Side-chain changes in a minibinder against a putative Hyphomicrobium chaperone

The target is a putative chaperone protein from Hyphomicrobium, possibly a single domain of it.

Target sequence: MILLAFDTCFDGCSVCVAEQQGDRLRVLSSAMERFETGHAARLVPMIGEAVQQAGIDFNVIGHIAVTTGPGTFTGTRIGIAAARAIALATDARTTGISSLAVMAEVARREIDARTLAVVVDARRGEVYAQLFDAEHGAESASPPQLLSVADAAELGGSHPVVFVGSAAEQIAATATEHGRDARAALPDLLPDAVALAHVAVGVAPSDAPLLPFYLRPPDARPQEGKTIARV

Starting binder sequence: DEEEEEKKKAKKGLKKVEKSEGENKNVLYQTILFYFAFVGLKEEVEELEDDDDDDDDDDDDDDDLEELKKEVKELEEVILKIYQ

Modelled complex:
């Protein structure tokens, strides 16, 4: 089965086309570009290029994986709109994955730490945060949260911790001031569509509607039950 | 109902593209994808504008919606450039 995976939640765009067989994955093509704006104008050509490089037709795509947030308001919606459009055109099933879970998958491959915390700047002195424990493998030790800098610095209790993501240096510095064994790594970490594909093969596709995941209410106020699920 | 009709349009467009060959087929798929992503984002902008009564304001609300409008406009320009 052909899996198409992509992310647009933060400062970049990533695409992967892979062959899925059970929980086994073979990457056929991938691309990643870093930029702050212009996600809509880049994502669709990048998908087309990845499909062409993989040597497949769009109509054989049976599974679509997309990050649903947390992320920027605009970036999250662009990825979901593209996933919905492709699913509508192909009858492919969709899987929505947390951007923080994908980032943890990337970080776990590069960092050997018992306690890993993904922390991403969420403006207004807050961070998107999620704690992961090596004893649970790739599974999250906590749900994703919107935390103050002070509260994020307490993640993991008394354990040594590695913070990763755009807020990692700030949160690690705060944790160290409080006497913790803490360090920062991977300050430029973004979700990666190859990592997204690997996470997605472990998740059954769903008929559930594909919705943005917001830890902070969007600045615009949508009607309840239409487009946005809140934590 | 509108989603059902867009699904029919998407499938009809893809059926026509399947009869095409080579590099033109990929260009047509990209065009259909751009069009349906544009429609989805435009509908979302319209829903947010209809529900926005400004009774609460926080200037950040306007910045996010305005950025989404800009992305929708940029996507439209890409679509028009393909058809020049």
């Amino acid at each position: 089965m052909i899996l198409l995976a992509f992310d647009t939640c933060f400062d970049g765009c990533s695409v992967c086309v892979a062959e899925q067989q059970g929980d086994r994955l073979r990457v056929l093509s991938s691309a990643m570009e870093r930029f702050e704006t212009g996600h809509a104008a880049r994502l669709v050509p990048m998908i087309g290029e990845a499909v062409q490089q993989a040597g497949i037709d769009f109509n054989v795509i049976g599974h679509i994986a997309v990050t649903t947030g947390p992320g920027t308001f605009t970036g999250t919606r662009i990825g979901i709109a593209a996933a919905r459009a492709i699913a509508l055109a192909t009858d492919a099933r969709t899987t929505g994955i947390s951007s923080l879970a994908v980032m943890a998958e990337v970080a776990r491959r590069e960092i050997d730490a018992r306690t890993l915390a993904v922390v991403v700047d969420a403006r207004r002195g807050e961070v998107y945060a999620q704690l992961f424990d090596a004893e649970h493998g790739a599974e999250s030790a906590s749900p994703p949260q919107l935390l103050s800098v002070a509260d994020a610095a307490e993640l993991g209790g008394s354990h040594p911790v590695v913070f990763v993501g755009s807020a990692a240096e700030q949160i690690a510095a705060t944790a160290t001031e409080h006497g913790r064994d803490a360090r920062a790594a991977l300050p430029d970490l973004l979700p990666d569509a190859v990592a997204l594909a690997h996470v997605a093969v472990g998740v059954a596709p769903s008929d559930a509607p594909l919705l943005p995941f917001y830890l902070r209410p969007p600045d615009a106020r949508p009607q309840e039950g239409k487009t946005i699920a809140r934590v | 109902d509108e989603e059902e009709e867009e699904k029919k349009k998407a499938k009809k467009g893809l059926k026509k593209v399947e009869k095409s060959e080579g590099e033109n087929k990929n260009v047509l798929y990209q065009t259909i994808l751009f069009y349906f992503a544009f429609v989805g984002l435009k509908e979302e902008v319209e829903e947010l504008e209809d529900d926005d009564d400004d009774d609460d304001d926080d200037d950040d609300d306007d910045d996010d919606l305005e950025e989404l409008k800009k992305e929708v406009k940029e996507l439209e320009e890409v679509i028009l450039k393909i058809y020049q």

All structures and effects on binding described here are computed predictions, not measurements.

1. Glycine in place of Ala10, isoleucine in place of Asp61 and tyrosine in place of Glu67 give a design that ranks worse than the starting binder, which remains the incumbent. Originally, Ala10 rests against the target's Ala89, Glu67 against its Thr74, and Asp61 lies near its like-charged Asp219. Removing that repulsion looks helpful, but the variant cannot be placed reliably on the target. Glycine may loosen the first helix, though no single change can be blamed.

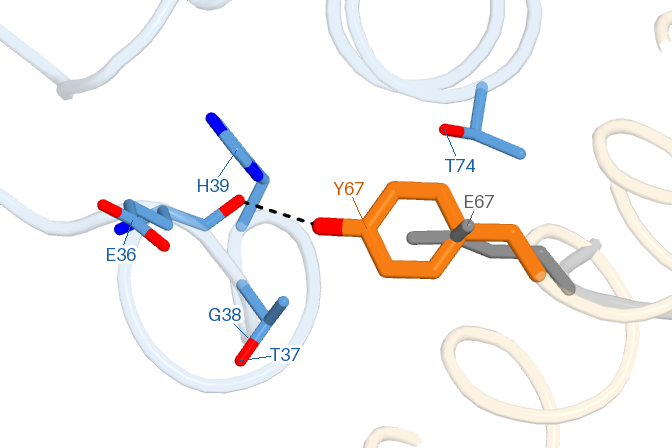
Tyrosine in place of Glu67 near target Thr37, Gly38, His39 and Thr74, with the old side chain gray, the new one orange and target residues blue. Each close-up shows one of several predicted models, with close polar atoms joined by dashes; the text goes by what most predictions agree on, which may be fewer bonds.

2. With tyrosine in place of Glu18 and alanine in place of Leu68, the design again ranks worse and is dropped. In the incumbent, Glu18 hydrogen-bonds to the target's Asn59 and Leu68 lies against its Phe73. The new binding geometry is uncertain, so it is only an inference that alanine is too small to cover that aromatic ring.

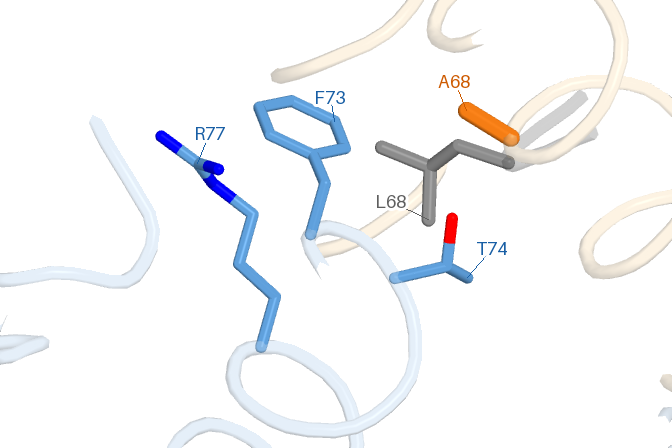
Alanine in place of Leu68, with target Phe73, Thr74 and Arg77.

3. Leucine in place of Glu18 and histidine in place of Glu67 leave the ranking about level, and the incumbent stays. Leu18 trades the hydrogen bond to target Asn59 for nonpolar contact with Ala89. His67 hydrogen-bonds to target Thr74 and also reaches Thr37. The Asn59 bond seems dispensable here, which casts some suspicion on Leu68 in design 2.

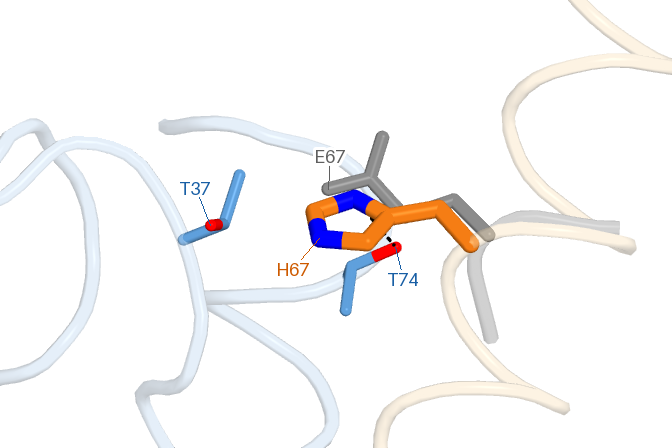
Histidine in place of Glu67, with target Thr37 and Thr74.

4. Tyrosine in place of Phe36, together with glycine in place of Asp51, makes no clear difference to the calculation, and neither is kept. Either aromatic ring leans on the target's Ala85, so the hydroxyl adds no partner. Asp51 has no lasting contact with the target, and the glycine only grazes its Pro222.

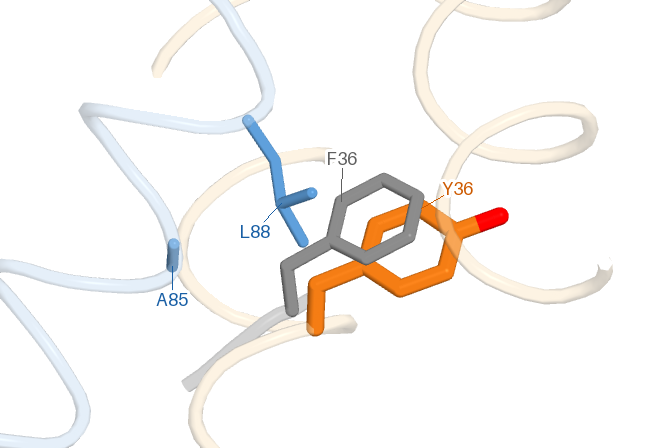
Tyrosine in place of Phe36, with target Ala85 and Leu88.

5. Leucine in place of both Ala10 and Glu67 ranks about the same as the incumbent, which stands. Leu10 extends from target Ala89 to Leu88, and Leu67 meets target Thr37 as well as Thr74. Extra nonpolar contact at these spots brings no evident predicted gain.

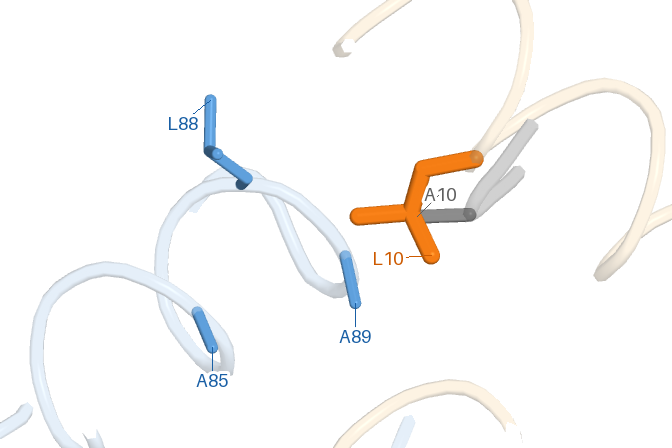
Leucine in place of Ala10, with target Ala85, Leu88 and Ala89.

6. With isoleucine in place of both Leu14 and Gly40, the modelled interaction gets stronger, and this design becomes the incumbent. Residue 14 touches target Ala89 either way. Gly40, in the binder's second helix, offers the target no side chain, whereas Ile40 settles against its Ala81, Arg84 and Ala85. Covering those alanines and replacing a helix-weakening glycine is the likelier explanation, although the changes are not separated. Elsewhere, binder Val78 loses contact with target Ala41, and binder Glu44 nestles less closely against target Arg77 while keeping its salt bridge.

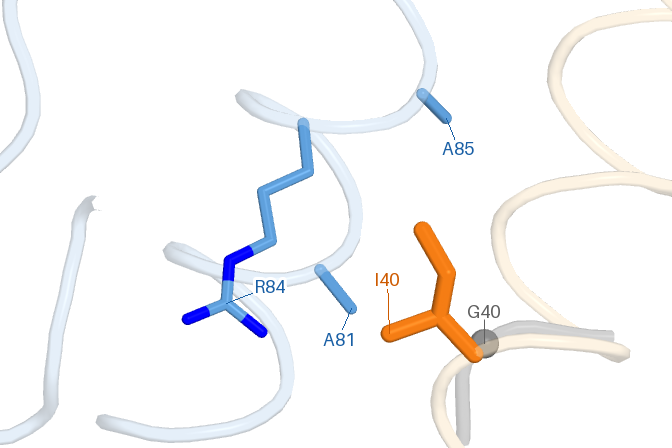
Isoleucine in place of Gly40, with target Ala81, Arg84 and Ala85.

7. Proline in place of both Glu44 and Asp64, plus glutamate in place of Leu68, is heavily disfavored by the calculation and discarded. In the incumbent, Glu44 forms salt bridges with the target's Arg77 and Arg84, Asp64 and Leu68 flank its Phe73, and Leu68 makes a backbone hydrogen bond with its Thr74. The variant has no dependable placement. Prolines probably disrupt the second and third helices, while the design also removes the acid facing the arginines and puts a charge where leucine met an aromatic ring.

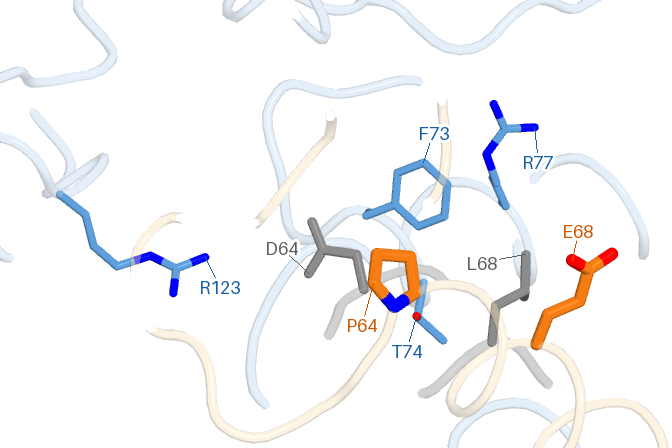
Glutamate in place of Leu68 and proline in place of Asp64, laid onto the earlier design's pose, with target Phe73, Thr74, Arg77 and Arg123.

8. Proline in place of Lys25 and leucine in place of Phe34 leave the modelled interaction essentially unchanged, so the incumbent holds. Lys25 only brushes target Asp57 and Asn59, and proline lets go of both. Leu34 keeps the phenylalanine's contact with target Val44 but gives up Pro45. This proline may be tolerated because it sits near the start of its helix, where a backbone NH is less needed.

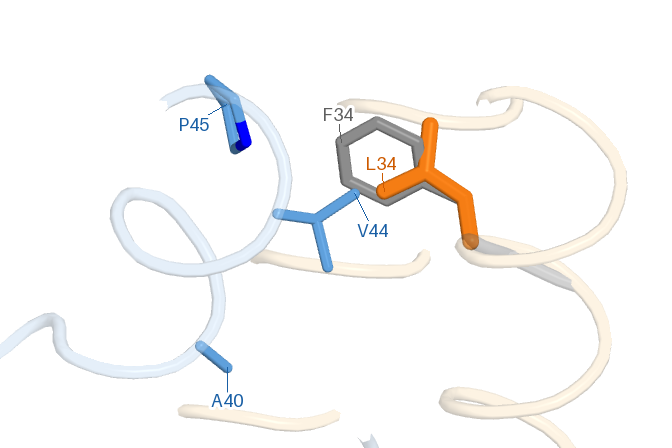
Leucine in place of Phe34, with target Ala40, Val44 and Pro45.

9. Arginine in place of Glu67 and aspartate in place of Glu74 produce a near tie with the incumbent and are not kept. Arg67 has only a glancing contact with target Thr74. Residue 74, already marginal beside target Gly38 and Ala41, now skims just Ala41. Since even a charge reversal passes, position 67 appears undemanding.

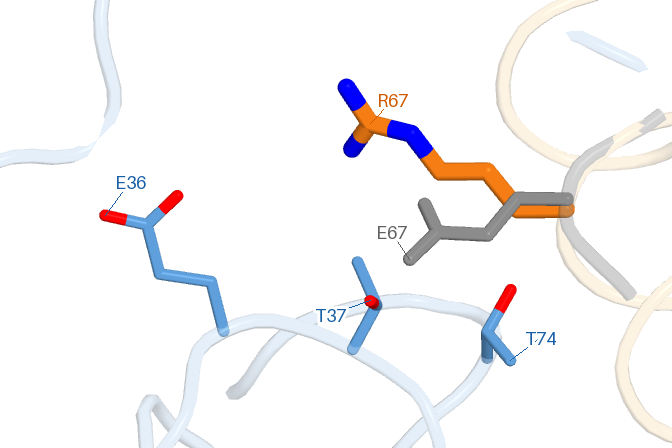
Arginine in place of Glu67, with target Glu36, Thr37 and Thr74.

10. Valine in place of Ile32 and threonine in place of Ala37 rank better, and both pass into the new incumbent. Residue 32 stays clear of the target in either form. Ala37 hardly reaches target Ala81 and Ala85, while Thr37 fits against Ala81 and Ala82. A slightly larger side chain plausibly fills the room left by these small residues, though an indirect effect of Val32 cannot be excluded.

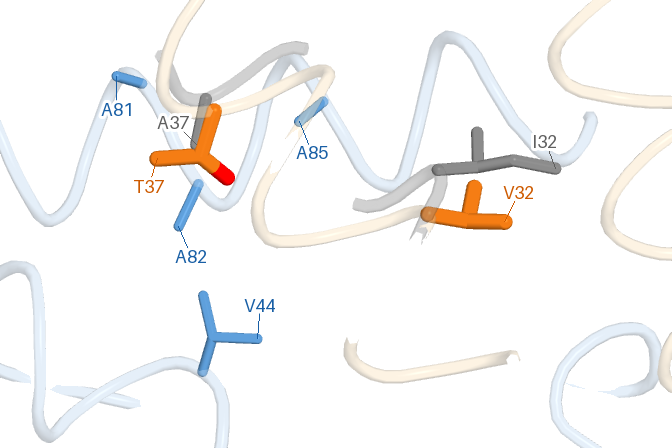
Threonine in place of Ala37 and valine in place of Ile32, with target Val44, Ala81, Ala82 and Ala85.

11. Serine in place of Lys7, leucine in place of Phe34 and glutamate in place of Asp53 are favored by the calculation, and this design takes over as incumbent. Ser7 loses the lysine's contact with target Leu88. Leu34 touches only Val44 of the target, where phenylalanine also reached Ala41 and Pro45, and residue 53 is unengaged before and after. These contacts do not explain the gain, and the same leucine brought none in design 8.

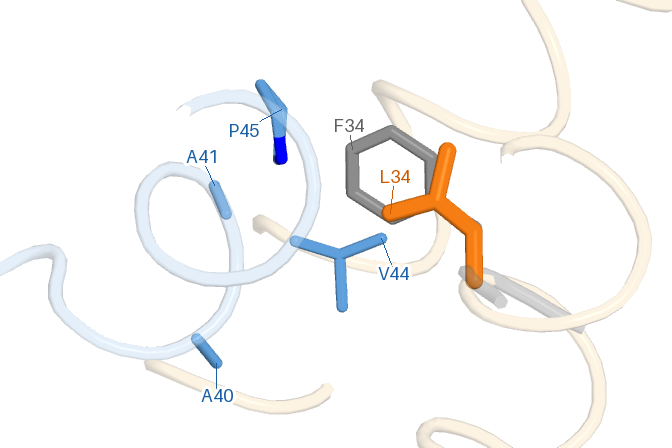
Leucine in place of Phe34, with target Ala40, Ala41, Val44 and Pro45.

12. With arginine in place of Glu3 and aspartate in place of Glu71, the modelled interaction gets weaker, and the incumbent is retained. Neither residue at position 3 engages the target. Glu71, on the third helix, hydrogen-bonds to the backbone of target Gly38, His39 and Ala40, where a loop enters a helix and exposed NH groups typically welcome a carboxylate. Aspartate stays close to target Thr74 and Ile78 but loses the bond to Ala40, suggesting that it is too short for the full arrangement.

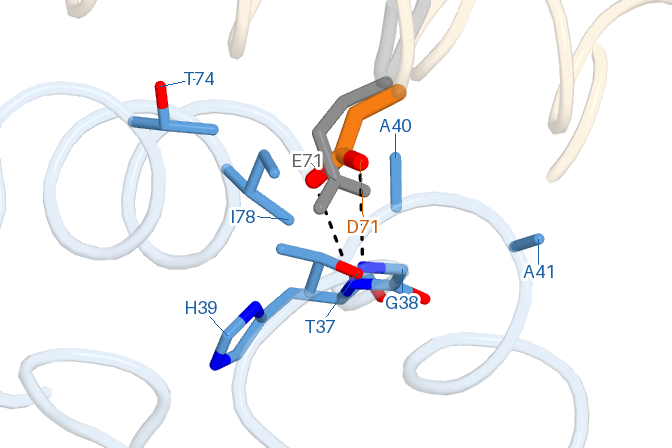
Aspartate in place of Glu71, with target Thr37, Gly38, His39, Ala40, Ala41, Thr74 and Ile78.

13. Isoleucine in place of Leu33 and glutamine in place of Phe36 rank better, making this the incumbent. Leu33 contacts target Phe58 and Ile86, and isoleucine keeps both while adding Val44 and Ala89. Its branching may suit this hydrophobic patch more closely. Gln36 still lies against target Ala85, so a ring seems unnecessary there, and binder Asn26 gains contact with target Asp57. The credit cannot be divided between the changes.

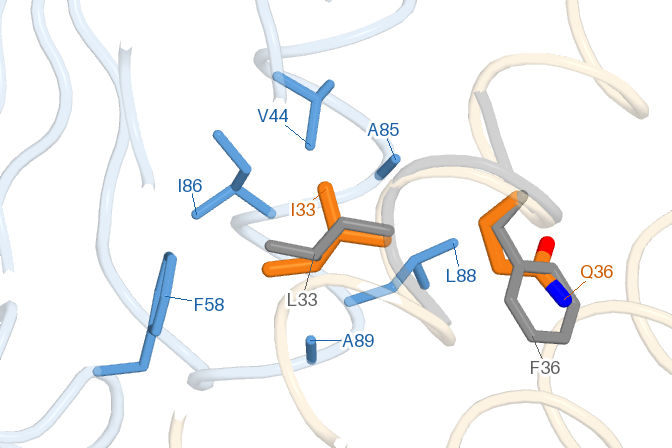
Isoleucine in place of Leu33 and glutamine in place of Phe36, with target Val44, Phe58, Ala85, Ile86, Leu88 and Ala89.

14. Isoleucine in place of Gln30, tryptophan in place of Phe38 and alanine in place of Glu74 rank on a par with the incumbent and are set aside. Ile30 turns the glutamine's faint contacts with target Val44, Gly48 and Phe58 into firmer ones, while leaving Pro45. Neither ring at position 38 engages the target, and Ala74 merely skims its Ala41. The closer fit at position 30 yields no net predicted benefit.

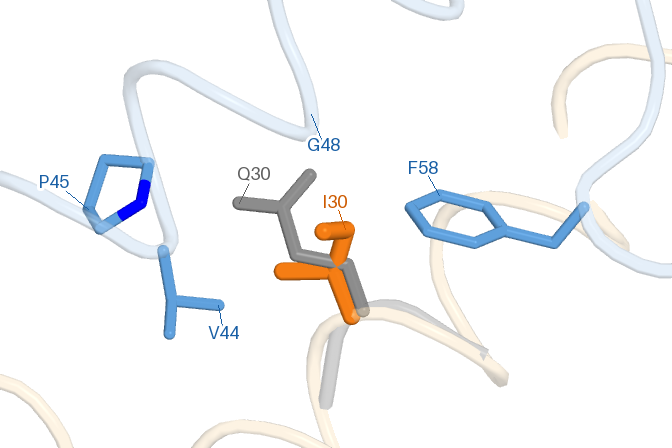
Isoleucine in place of Gln30, with target Val44, Pro45, Gly48 and Phe58.

15. Glutamate in place of both Ser7 and Asp61 has little effect on the ranking, and the incumbent stays. Glu7 reaches the target's Leu88, which serine does not, while neither acid at position 61 holds a persistent contact. Both positions look peripheral by this stage.

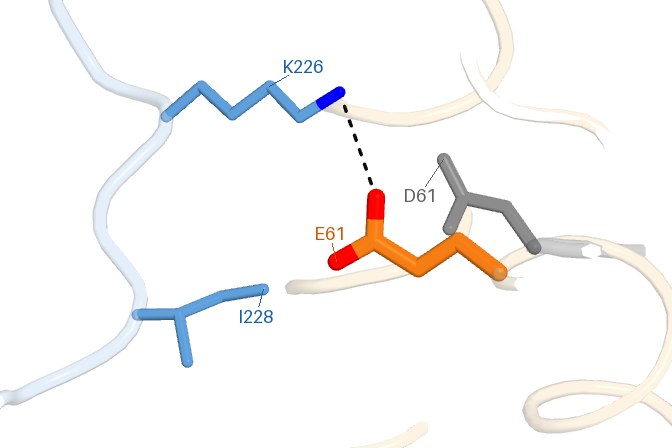
Glutamate in place of Asp61, with target Lys226 and Ile228.

16. Glutamate in place of Ser7, now paired with isoleucine in place of Gln30, also comes out about even and is not adopted. Ile30 again sits snugly against target Val44, Gly48 and Phe58. Glu7 makes no consistent contact this time, so its reach to target Leu88 looks incidental.

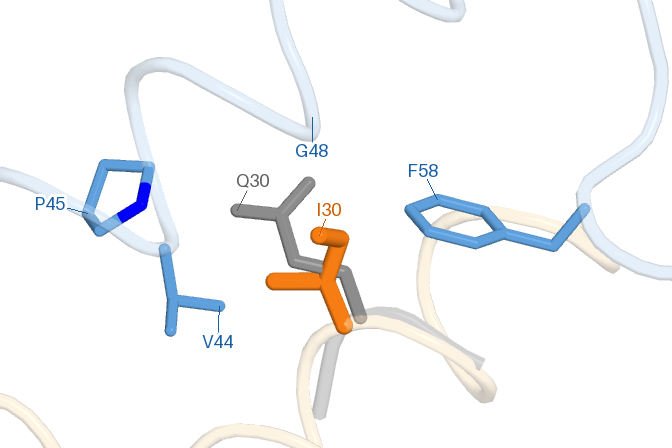
Isoleucine in place of Gln30, beside target Val44, Pro45, Gly48 and Phe58.

The best design overall is design 13, which ranks far better than the start and has a confidently predicted interface. It carries Ser7, Ile14, Val32, Ile33, Leu34, Gln36, Thr37, Ile40 and Glu53.

Final binder sequence: DEEEEESKKAKKGIKKVEKSEGENKNVLYQTVILYQTFVILKEEVEELEDDDEDDDDDDDDDDDLEELKKEVKELEEVILKIYQ

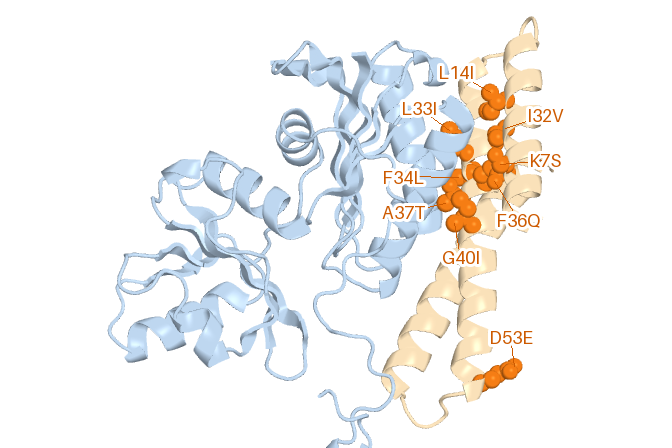
The final complex, with the target pale blue, the binder pale orange and side chains that differ from the start as orange spheres.

For this target, the predictions favor a largely aliphatic face on the binder's second helix. Ile33 meets the target's patch of Val44, Phe58, Ile86 and Ala89, with binder Tyr29 and Leu34 alongside. Binder Thr37, Ile40 and Leu41 cover the alanine-rich target helix around Ala81, where moderate, branched side chains appear preferable to alanine or glycine. Binder positions 34 and 36 need no aromatic ring.

Polar contacts frame that face. The favored design keeps a full-length glutamate at position 71 for the backbone of target Gly38 to Ala40, acids at 44 and 60 for target Arg77 and Arg124, and Asn26 for the backbone of target Ile56 and Phe58. Binder Leu48 and Asp64 lie against target Phe73, and Leu75 and Val78 against target Ala40 and Ala41.

The calculations argue against prolines within the contacting helices, shortening Glu71 and replacing Leu68 with a small or charged residue, although each was tried only alongside other changes. Added contact at binder positions 7, 10, 30 and 67 brings little predicted return.